A tryptophan on a strand, with a tyrosine beside it, is the most distinctive landmark of the binding site on this target, a Streptomyces bacteriocin of the Lactococcin_972 family. The binder is an antibody Fv. Every structure and outcome here is a computer's prediction about the interface, and none comes from an experiment.

Target: MEMKKMAAAVIAVAALTMSTPAFAGEIDAGTDGAYAWTSGSVRHYANIKDRSADGHPVKAQYSYPYFNDDVTTLWEKRGNGYSNKSAYHSSEIWRIKACEYINNWPDDCSGWDTD

Starting Fv: VH: EVQLQQSGAELVRPGASVKLSCKASGYTFTSYDMHWVKQTPVHGLEWIGAITPGYGSTVYNQKFKGKATLTADISSTTAYMELRSLTSEDSAVYFCISGDEDDGFKYWGQGTTLTVSS VL: DIVMTQSPSSLAVSAGEKVTLSCKSSQSLLRPVLNENYLAWYQQKPGLSPTLLIYWGSTRDSGVPDRFTGSGSGTDFTLTITSVQAEDLAVYYCKQHYGGNTFGGGTKLEIK

Predicted complex (target, then binder):
Amino acid sequence: MEMKKMAAAVIAVAALTMSTPAFAGEIDAGTDGAYAWTSGSVRHYANIKDRSADGHPVKAQYSYPYFNDDVTTLWEKRGNGYSNKSAYHSSEIWRIKACEYINNWPDDCSGWDTD
Amino acid sequence: EVQLQQSGAELVRPGASVKLSCKASGYTFTSYDMHWVKQTPVHGLEWIGAITPGYGSTVYNQKFKGKATLTADISSTTAYMELRSLTSEDSAVYFCISGDEDDGFKYWGQGTTLTVSS
Amino acid sequence: DIVMTQSPSSLAVSAGEKVTLSCKSSQSLLRPVLNENYLAWYQQKPGLSPTLLIYWGSTRDSGVPDRFTGSGSGTDFTLTITSVQAEDLAVYYCKQHYGGNTFGGGTKLEIK
Repeated sequence: MEMKKMAAAVIAVAALTMSTPAFAGEIDAGTDGAYAWTSGSVRHYANIKDRSADGHPVKAQYSYPYFNDDVTTLWEKRGNGYSNKSAYHSSEIWRIKACEYINNWPDDCSGWDTD
Repeated sequence: EVQLQQSGAELVRPGASVKLSCKASGYTFTSYDMHWVKQTPVHGLEWIGAITPGYGSTVYNQKFKGKATLTADISSTTAYMELRSLTSEDSAVYFCISGDEDDGFKYWGQGTTLTVSS
Repeated sequence: DIVMTQSPSSLAVSAGEKVTLSCKSSQSLLRPVLNENYLAWYQQKPGLSPTLLIYWGSTRDSGVPDRFTGSGSGTDFTLTITSVQAEDLAVYYCKQHYGGNTFGGGTKLEIK
């Protein structure tokens, strides 16, 4: 029995599809249970917030510099409502995504946001 | 204790260039961007831009592109702002600022007064 | 570009009075997913550098007296000073960092 009527689902979907426009200097990505964003005018920090009800660990994945596809990971494992922020890195983050880790299953990830 | 010590007042002629300095101490210089702000009575405070010490990447307020050039020297923990093609509109007090924007602009230098006069 | 508008441009009050300073942005500074406002308040006393009072709209910086309160959300923000003291003579600036950094024009507070 779900109090999640289509209106509630639409609101949740609208919240996900109505991600705010990219801030000048910030990029972001999210799933139902994970939200990742950059901060700083030059995008020196990655941030990750757990919004999953089941408490699966979440992570941000992000890359430095623009033409390098190497992936760096920032975990948040404390559960729903917690967030974590990376150390300062001198290079600018050019892409970020959010993932929910599911034990023994593929991660549930957003697409990359590059701008 | 975090300190940003800016260079002394400058009196320069129109058309010249000037390079202002900001010596940082009391923290790891490469762990925060250095921001620069212009203050005039007419326009108040205006953000000029920021530099990442070490890596050297910069971001500028569009208004100041072409006017300001930001650099930094890790070995002396000093940030610089060069202003070129000076006019009377460039007369102002200039501040350097160290910090994370999410925590607010916490640490300000004492300011450098630039006077551009014939 | 985000335009920040402060009002009034100046005011004079007696010590002990309550003052309310307004800051309005041309677009929302609220990031809905985070429920955070990208707004800060600064105080600049005569002849000195600005100092941080409030960040994230309402979080008081350490050491700032509790008579300074930031409030508001979205496009409308308020700095309230209860029981103004002589040492509060300053220009007060708001600043956004939602997109770049933009200061308001400032409000000059004088004590009668």

Numbering runs sequentially along each chain rather than by an antibody scheme. Binder residues are marked VH or VL. Each design is made from the best one so far, the parent, and compared with it.

Q: Consider VH E101Y. Is it predicted to raise, lower or preserve binding?

A: It lowers predicted binding. In CDR-H3, the glutamate rests against target S41 and hydrogen bonds to both its side chain and its backbone. With tyrosine, the Fv cannot be placed reliably. Giving up those bonds with nothing to compensate is a plausible cause. The parent stays.

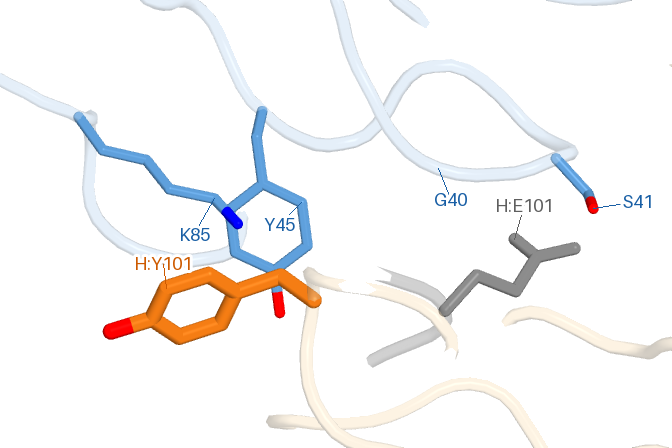
VH E101Y is overlaid on the parent's pose near target G40, S41, Y45 and K85, with the old side chain gray, the new one orange and target residues blue. In every panel, a dashed line is a polar contact in that particular model; the text goes by what most predictions agree on, which may be fewer bonds.

Q: What verdict would you give VH D33V with VL Y38F/N101R?

A: Unfavourable; modelled binding goes down. In the parent, VH D33 in CDR-H1 hydrogen bonds to target H44 and Y88, VL Y38 in CDR-L1 bonds to target E26, and VL N101 in CDR-L3 grazes target S41. The design has no dependable pose. Valine and phenylalanine lack the groups that make those bonds, but no single swap can be blamed. All three are dropped.

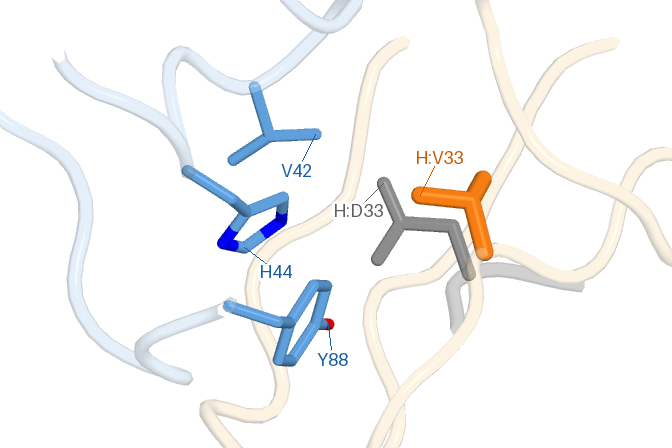
VH D33V is overlaid on the parent's pose beside target V42, H44 and Y88.

Q: Is VH T52E neutral as far as binding goes?

A: No, it is predicted to be detrimental. This CDR-H2 threonine hydrogen bonds to target H44 and fits against both H44 and S90. With glutamate the docking becomes uncertain, perhaps because a long, charged side chain cannot stand in for a compact one with a hydroxyl. The threonine stays.

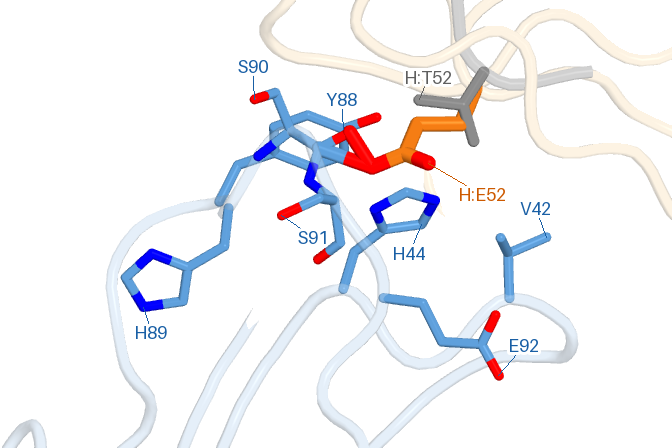
VH T52E is shown with target H44, Y88, S90 and their neighbours.

Q: Would VH D103Y likely compromise the Fv's hold on the target?

A: Unlikely; the hold is predicted to tighten. The CDR-H3 aspartate has no steady partner, and the tyrosine only brushes target K85. Other contacts appear, however: VH D33 packs against target H44, VH E101 against target G40, and VH D102 hydrogen bonds to that glycine's backbone. The benefit may be indirect, through how the loop settles. This design becomes the parent.

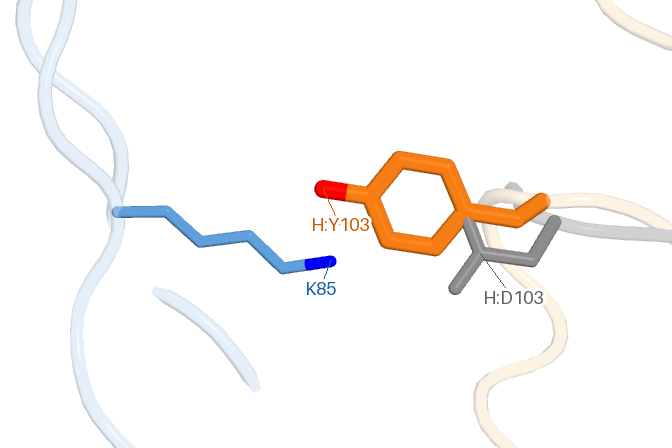
VH D103Y is shown with target K85.

Q: Consider VH D100P. Should binding rise, fall or hold steady?

A: Predicted binding falls sharply. In CDR-H3, this aspartate forms a salt bridge with target K85, and both leans on and hydrogen bonds to target Y45. No convincing pose emerges with proline. It removes the charge and restricts the backbone, and either effect could account for the loss. The swap is discarded.

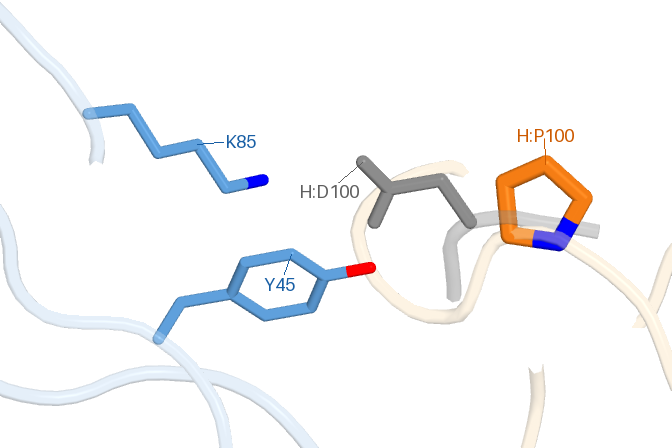
VH D100P is shown with target Y45 and K85.

Q: What is your verdict on VL Y38S?

A: Strongly unfavourable; computed binding drops a long way. The tyrosine lies against target E26 and hydrogen bonds to it, whereas the serine design has no trustworthy placement. Serine also carries a hydroxyl, but is probably too short to deliver it to the same spot, and it has no ring to pack with. The parent stands.

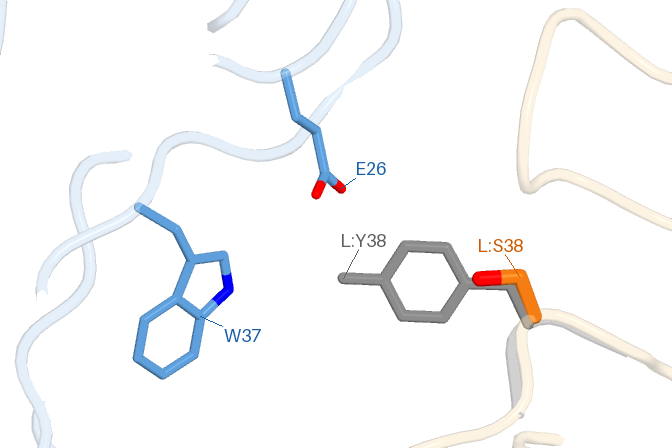
VL Y38S is overlaid on the parent's pose near target E26 and W37.

Q: Is VH Y103G with VL V33W/N101L a neutral change?

A: No, it is highly detrimental in the prediction. In the parent, VL V33 in CDR-L1 sits against target Y35, VH Y103 skims target K85, and VL N101 lightly meets target F23 and S41. The new complex is too uncertain to read. Tryptophan may crowd the site and glycine may loosen CDR-H3, but the effects cannot be separated. None is kept.

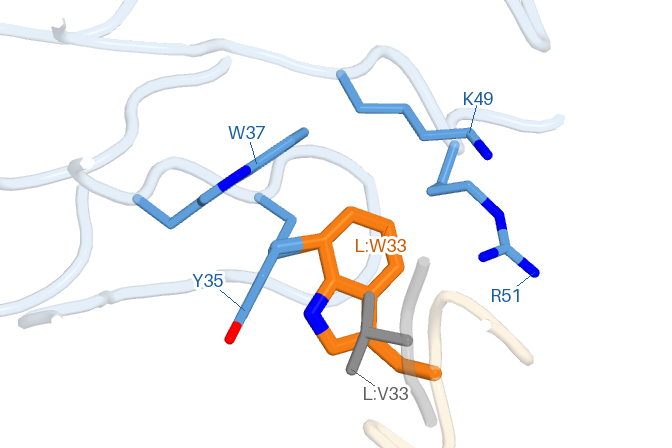
VL V33W is shown with target Y35, W37, K49 and R51.

Q: Would VH H35Q/E101Y with VL N35D be likely to weaken the hold?

A: Unlikely; the modelled hold tightens. VH H35 in CDR-H1 hardly reaches target S41, but glutamine hydrogen bonds to it. VH Y101 loses the glutamate's bonds to that serine while still packing against target G40 and S41. VL position 35 has no steady contact before or after.

The pose also shifts. VH D33 gains a bond to target S41, VL R31 meets target F23 as VH W47 leaves it, and VL Y38 settles against target A24. VH E101Y was unfavourable alone, so context matters: the serine's new partners may make the glutamate dispensable. No swap can take sole credit, and all three enter the parent.

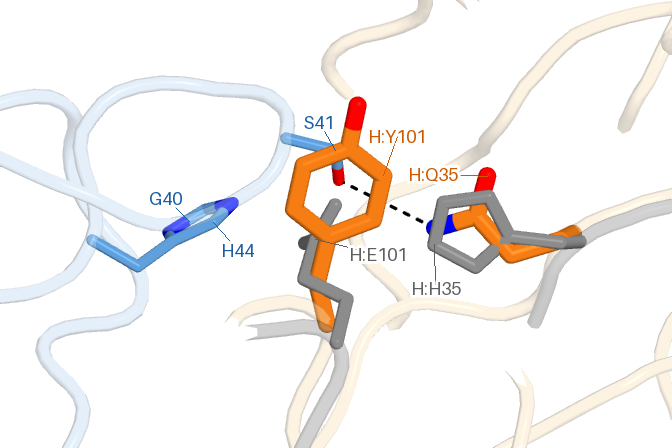
VH H35Q/E101Y is shown with target G40, S41 and H44.

Q: Consider VH S31N/G54L/Y55G. Does it raise, lower or preserve binding?

A: It raises predicted binding. In CDR-H2, VH Y55 lies against target S90 and S91, contacts that glycine gives up. Next door, VH L54 reaches target S90 where the old glycine had no steady contact. VH position 31 in CDR-H1 stays at the fringe of target Y45 and Y88. Moving the bulk one position along may suit the loop, though the contacts alone do not explain the gain. All three swaps carry forward.

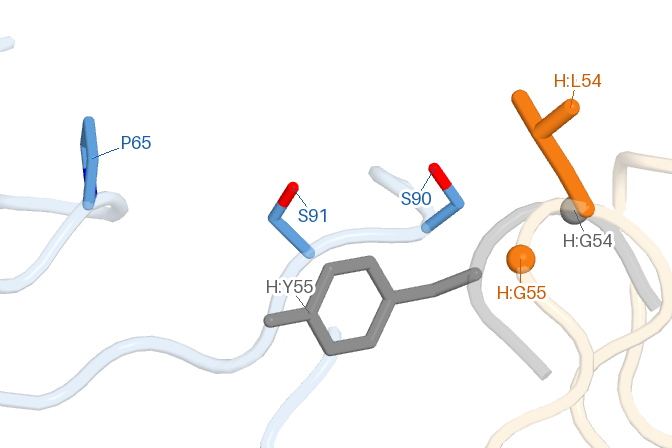
VH G54L/Y55G is shown with target P65, S90 and S91.

Q: How would you judge VH D33S with VL L34P/Y38S?

A: Very unfavourable; expected binding falls steeply. In the parent, VH D33 hydrogen bonds to target S41, H44 and Y88. In CDR-L1, VL L34 nestles against target Y35 and W37, and VL Y38 touches target A24 and bonds to target E26. The design finds no reliable pose. VL Y38S was already very costly alone, so the share of the other swaps is unknown. The parent is unchanged.

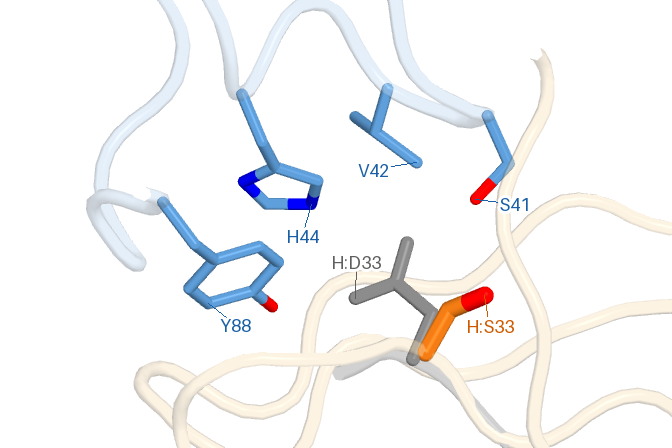
VH D33S is overlaid on the parent's pose among target S41, V42, H44 and Y88.

Q: Is VL Y98A neutral for binding?

A: No, it is predicted to be beneficial. Tyrosine and alanine at this CDR-L3 position both contact target F23 and make a backbone-to-backbone hydrogen bond with target A24. The ring thus appears unnecessary, although the unchanged contacts do not reveal why removing it helps. The alanine joins the parent.

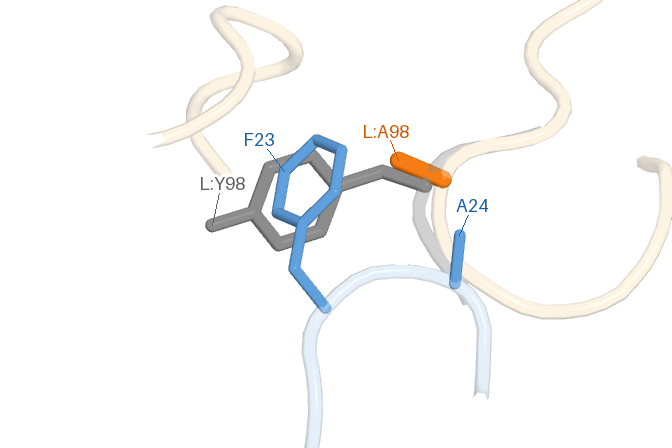
VL Y98A is shown with target F23 and A24.

Q: Would VH T52N likely compromise the hold?

A: Yes, and severely, by the prediction. The threonine still bonds to target H44 and packs against it and target S90, while asparagine leaves the docking unresolved. Both asparagine and glutamate can form hydrogen bonds, yet both lose here, which suggests that threonine's short, branched shape matters. The swap is dropped.

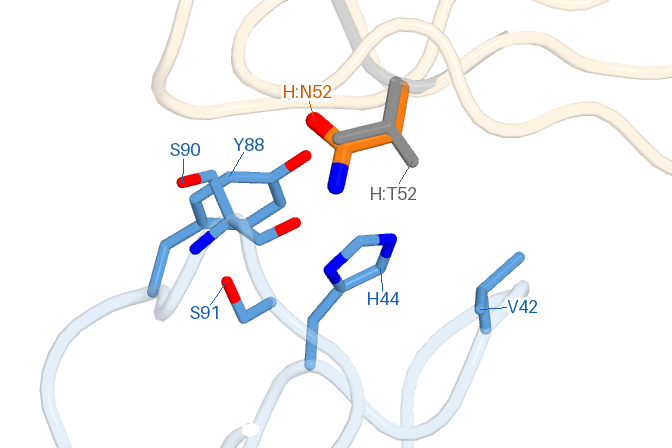
VH T52N is overlaid on the parent's pose near target V42, H44, Y88, S90 and S91.

Q: Consider VL Y38L. Does binding go up, go down or stay level?

A: Computed binding goes down. Tyrosine spans target F23, A24 and E26 and hydrogen bonds to the last, while leucine keeps only the F23 contact. The loss spreads: VL R31 gives up its salt bridge to target D28 and its bond to target Y35, and VL A98 loses its backbone bond to target A24. A new contact between VL L34 and target K49 apparently cannot compensate. The tyrosine seems to keep its neighbours aligned, and it stays.

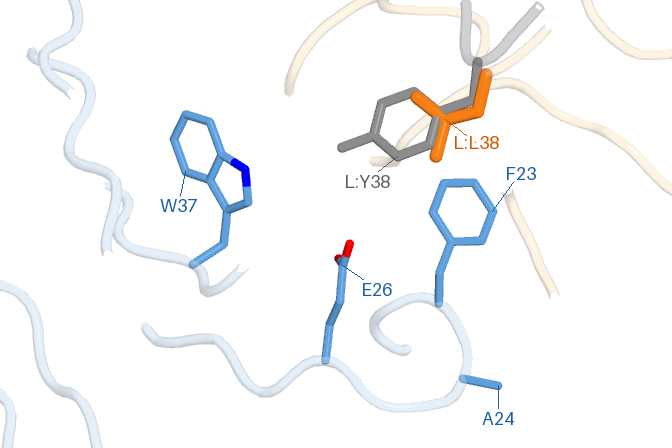
VL Y38L is shown with target F23, A24, E26 and W37.

Q: What verdict does VH Y101F earn?

A: Unfavourable; predicted binding declines. Tyrosine rests on target G40 and S41, but phenylalanine makes no lasting contact. The hydroxyl may help position the ring, though it shows no hydrogen bond to the target that would explain this. The parent is retained.

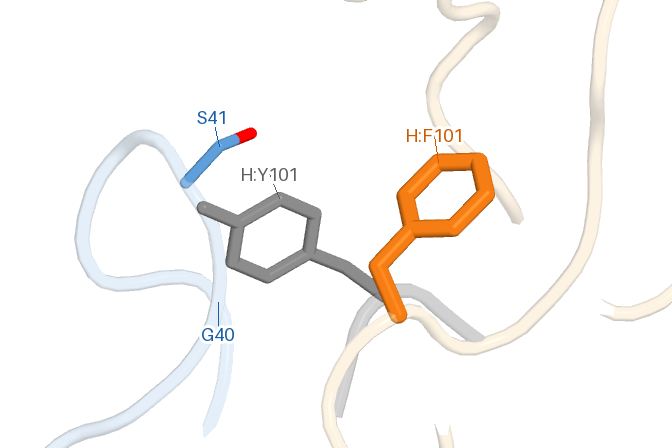
VH Y101F is shown with target G40 and S41.

The best design overall carries VH S31N/H35Q/G54L/Y55G/E101Y/D103Y and VL N35D/Y98A. It is predicted to bind far better than the starting Fv, and its interface is modelled with confidence.

Final Fv: VH: EVQLQQSGAELVRPGASVKLSCKASGYTFTNYDMQWVKQTPVHGLEWIGAITPLGGSTVYNQKFKGKATLTADISSTTAYMELRSLTSEDSAVYFCISGDYDYGFKYWGQGTTLTVSS VL: DIVMTQSPSSLAVSAGEKVTLSCKSSQSLLRPVLDENYLAWYQQKPGLSPTLLIYWGSTRDSGVPDRFTGSGSGTDFTLTITSVQAEDLAVYYCKQHAGGNTFGGGTKLEIK

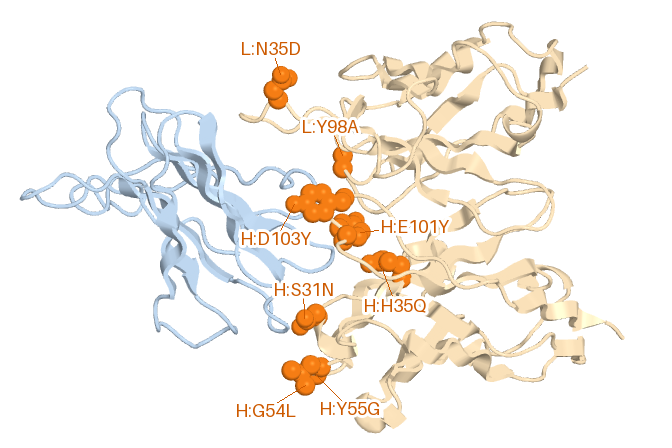
The whole final complex is shown with the target pale blue, the Fv pale orange and the side chains that differ from the start as orange spheres.

On VH, the predictions favour well-placed polar groups. VH D33 bonds to target S41, H44 and Y88, VH Q35 adds a bond to S41, and the compact VH T52 fits against H44. The acidic VH D100 and D102 pair with target K85. Around these, VH Y101 covers target G40 and S41, VH L54 meets target S90, and VH V59 meets target V42. Tyrosine is preferred to aspartate at VH 103 despite little direct contact.

On VL, they favour a positive charge at VL R31 for target E26 and D28, and aliphatic side chains at VL V33 and L34 for the aromatic patch of target Y35 and W37. VL Y38 appears to need both its reach and its hydroxyl for target E26, while a small residue serves at VL 98, where the backbone makes the bond.

The predictions argue against proline at VH 100, glutamate or asparagine at VH 52, serine or leucine at VL 38, and phenylalanine at VH 101. They also suggest removing hydrogen bonds to target S41 only when other residues can supply new ones.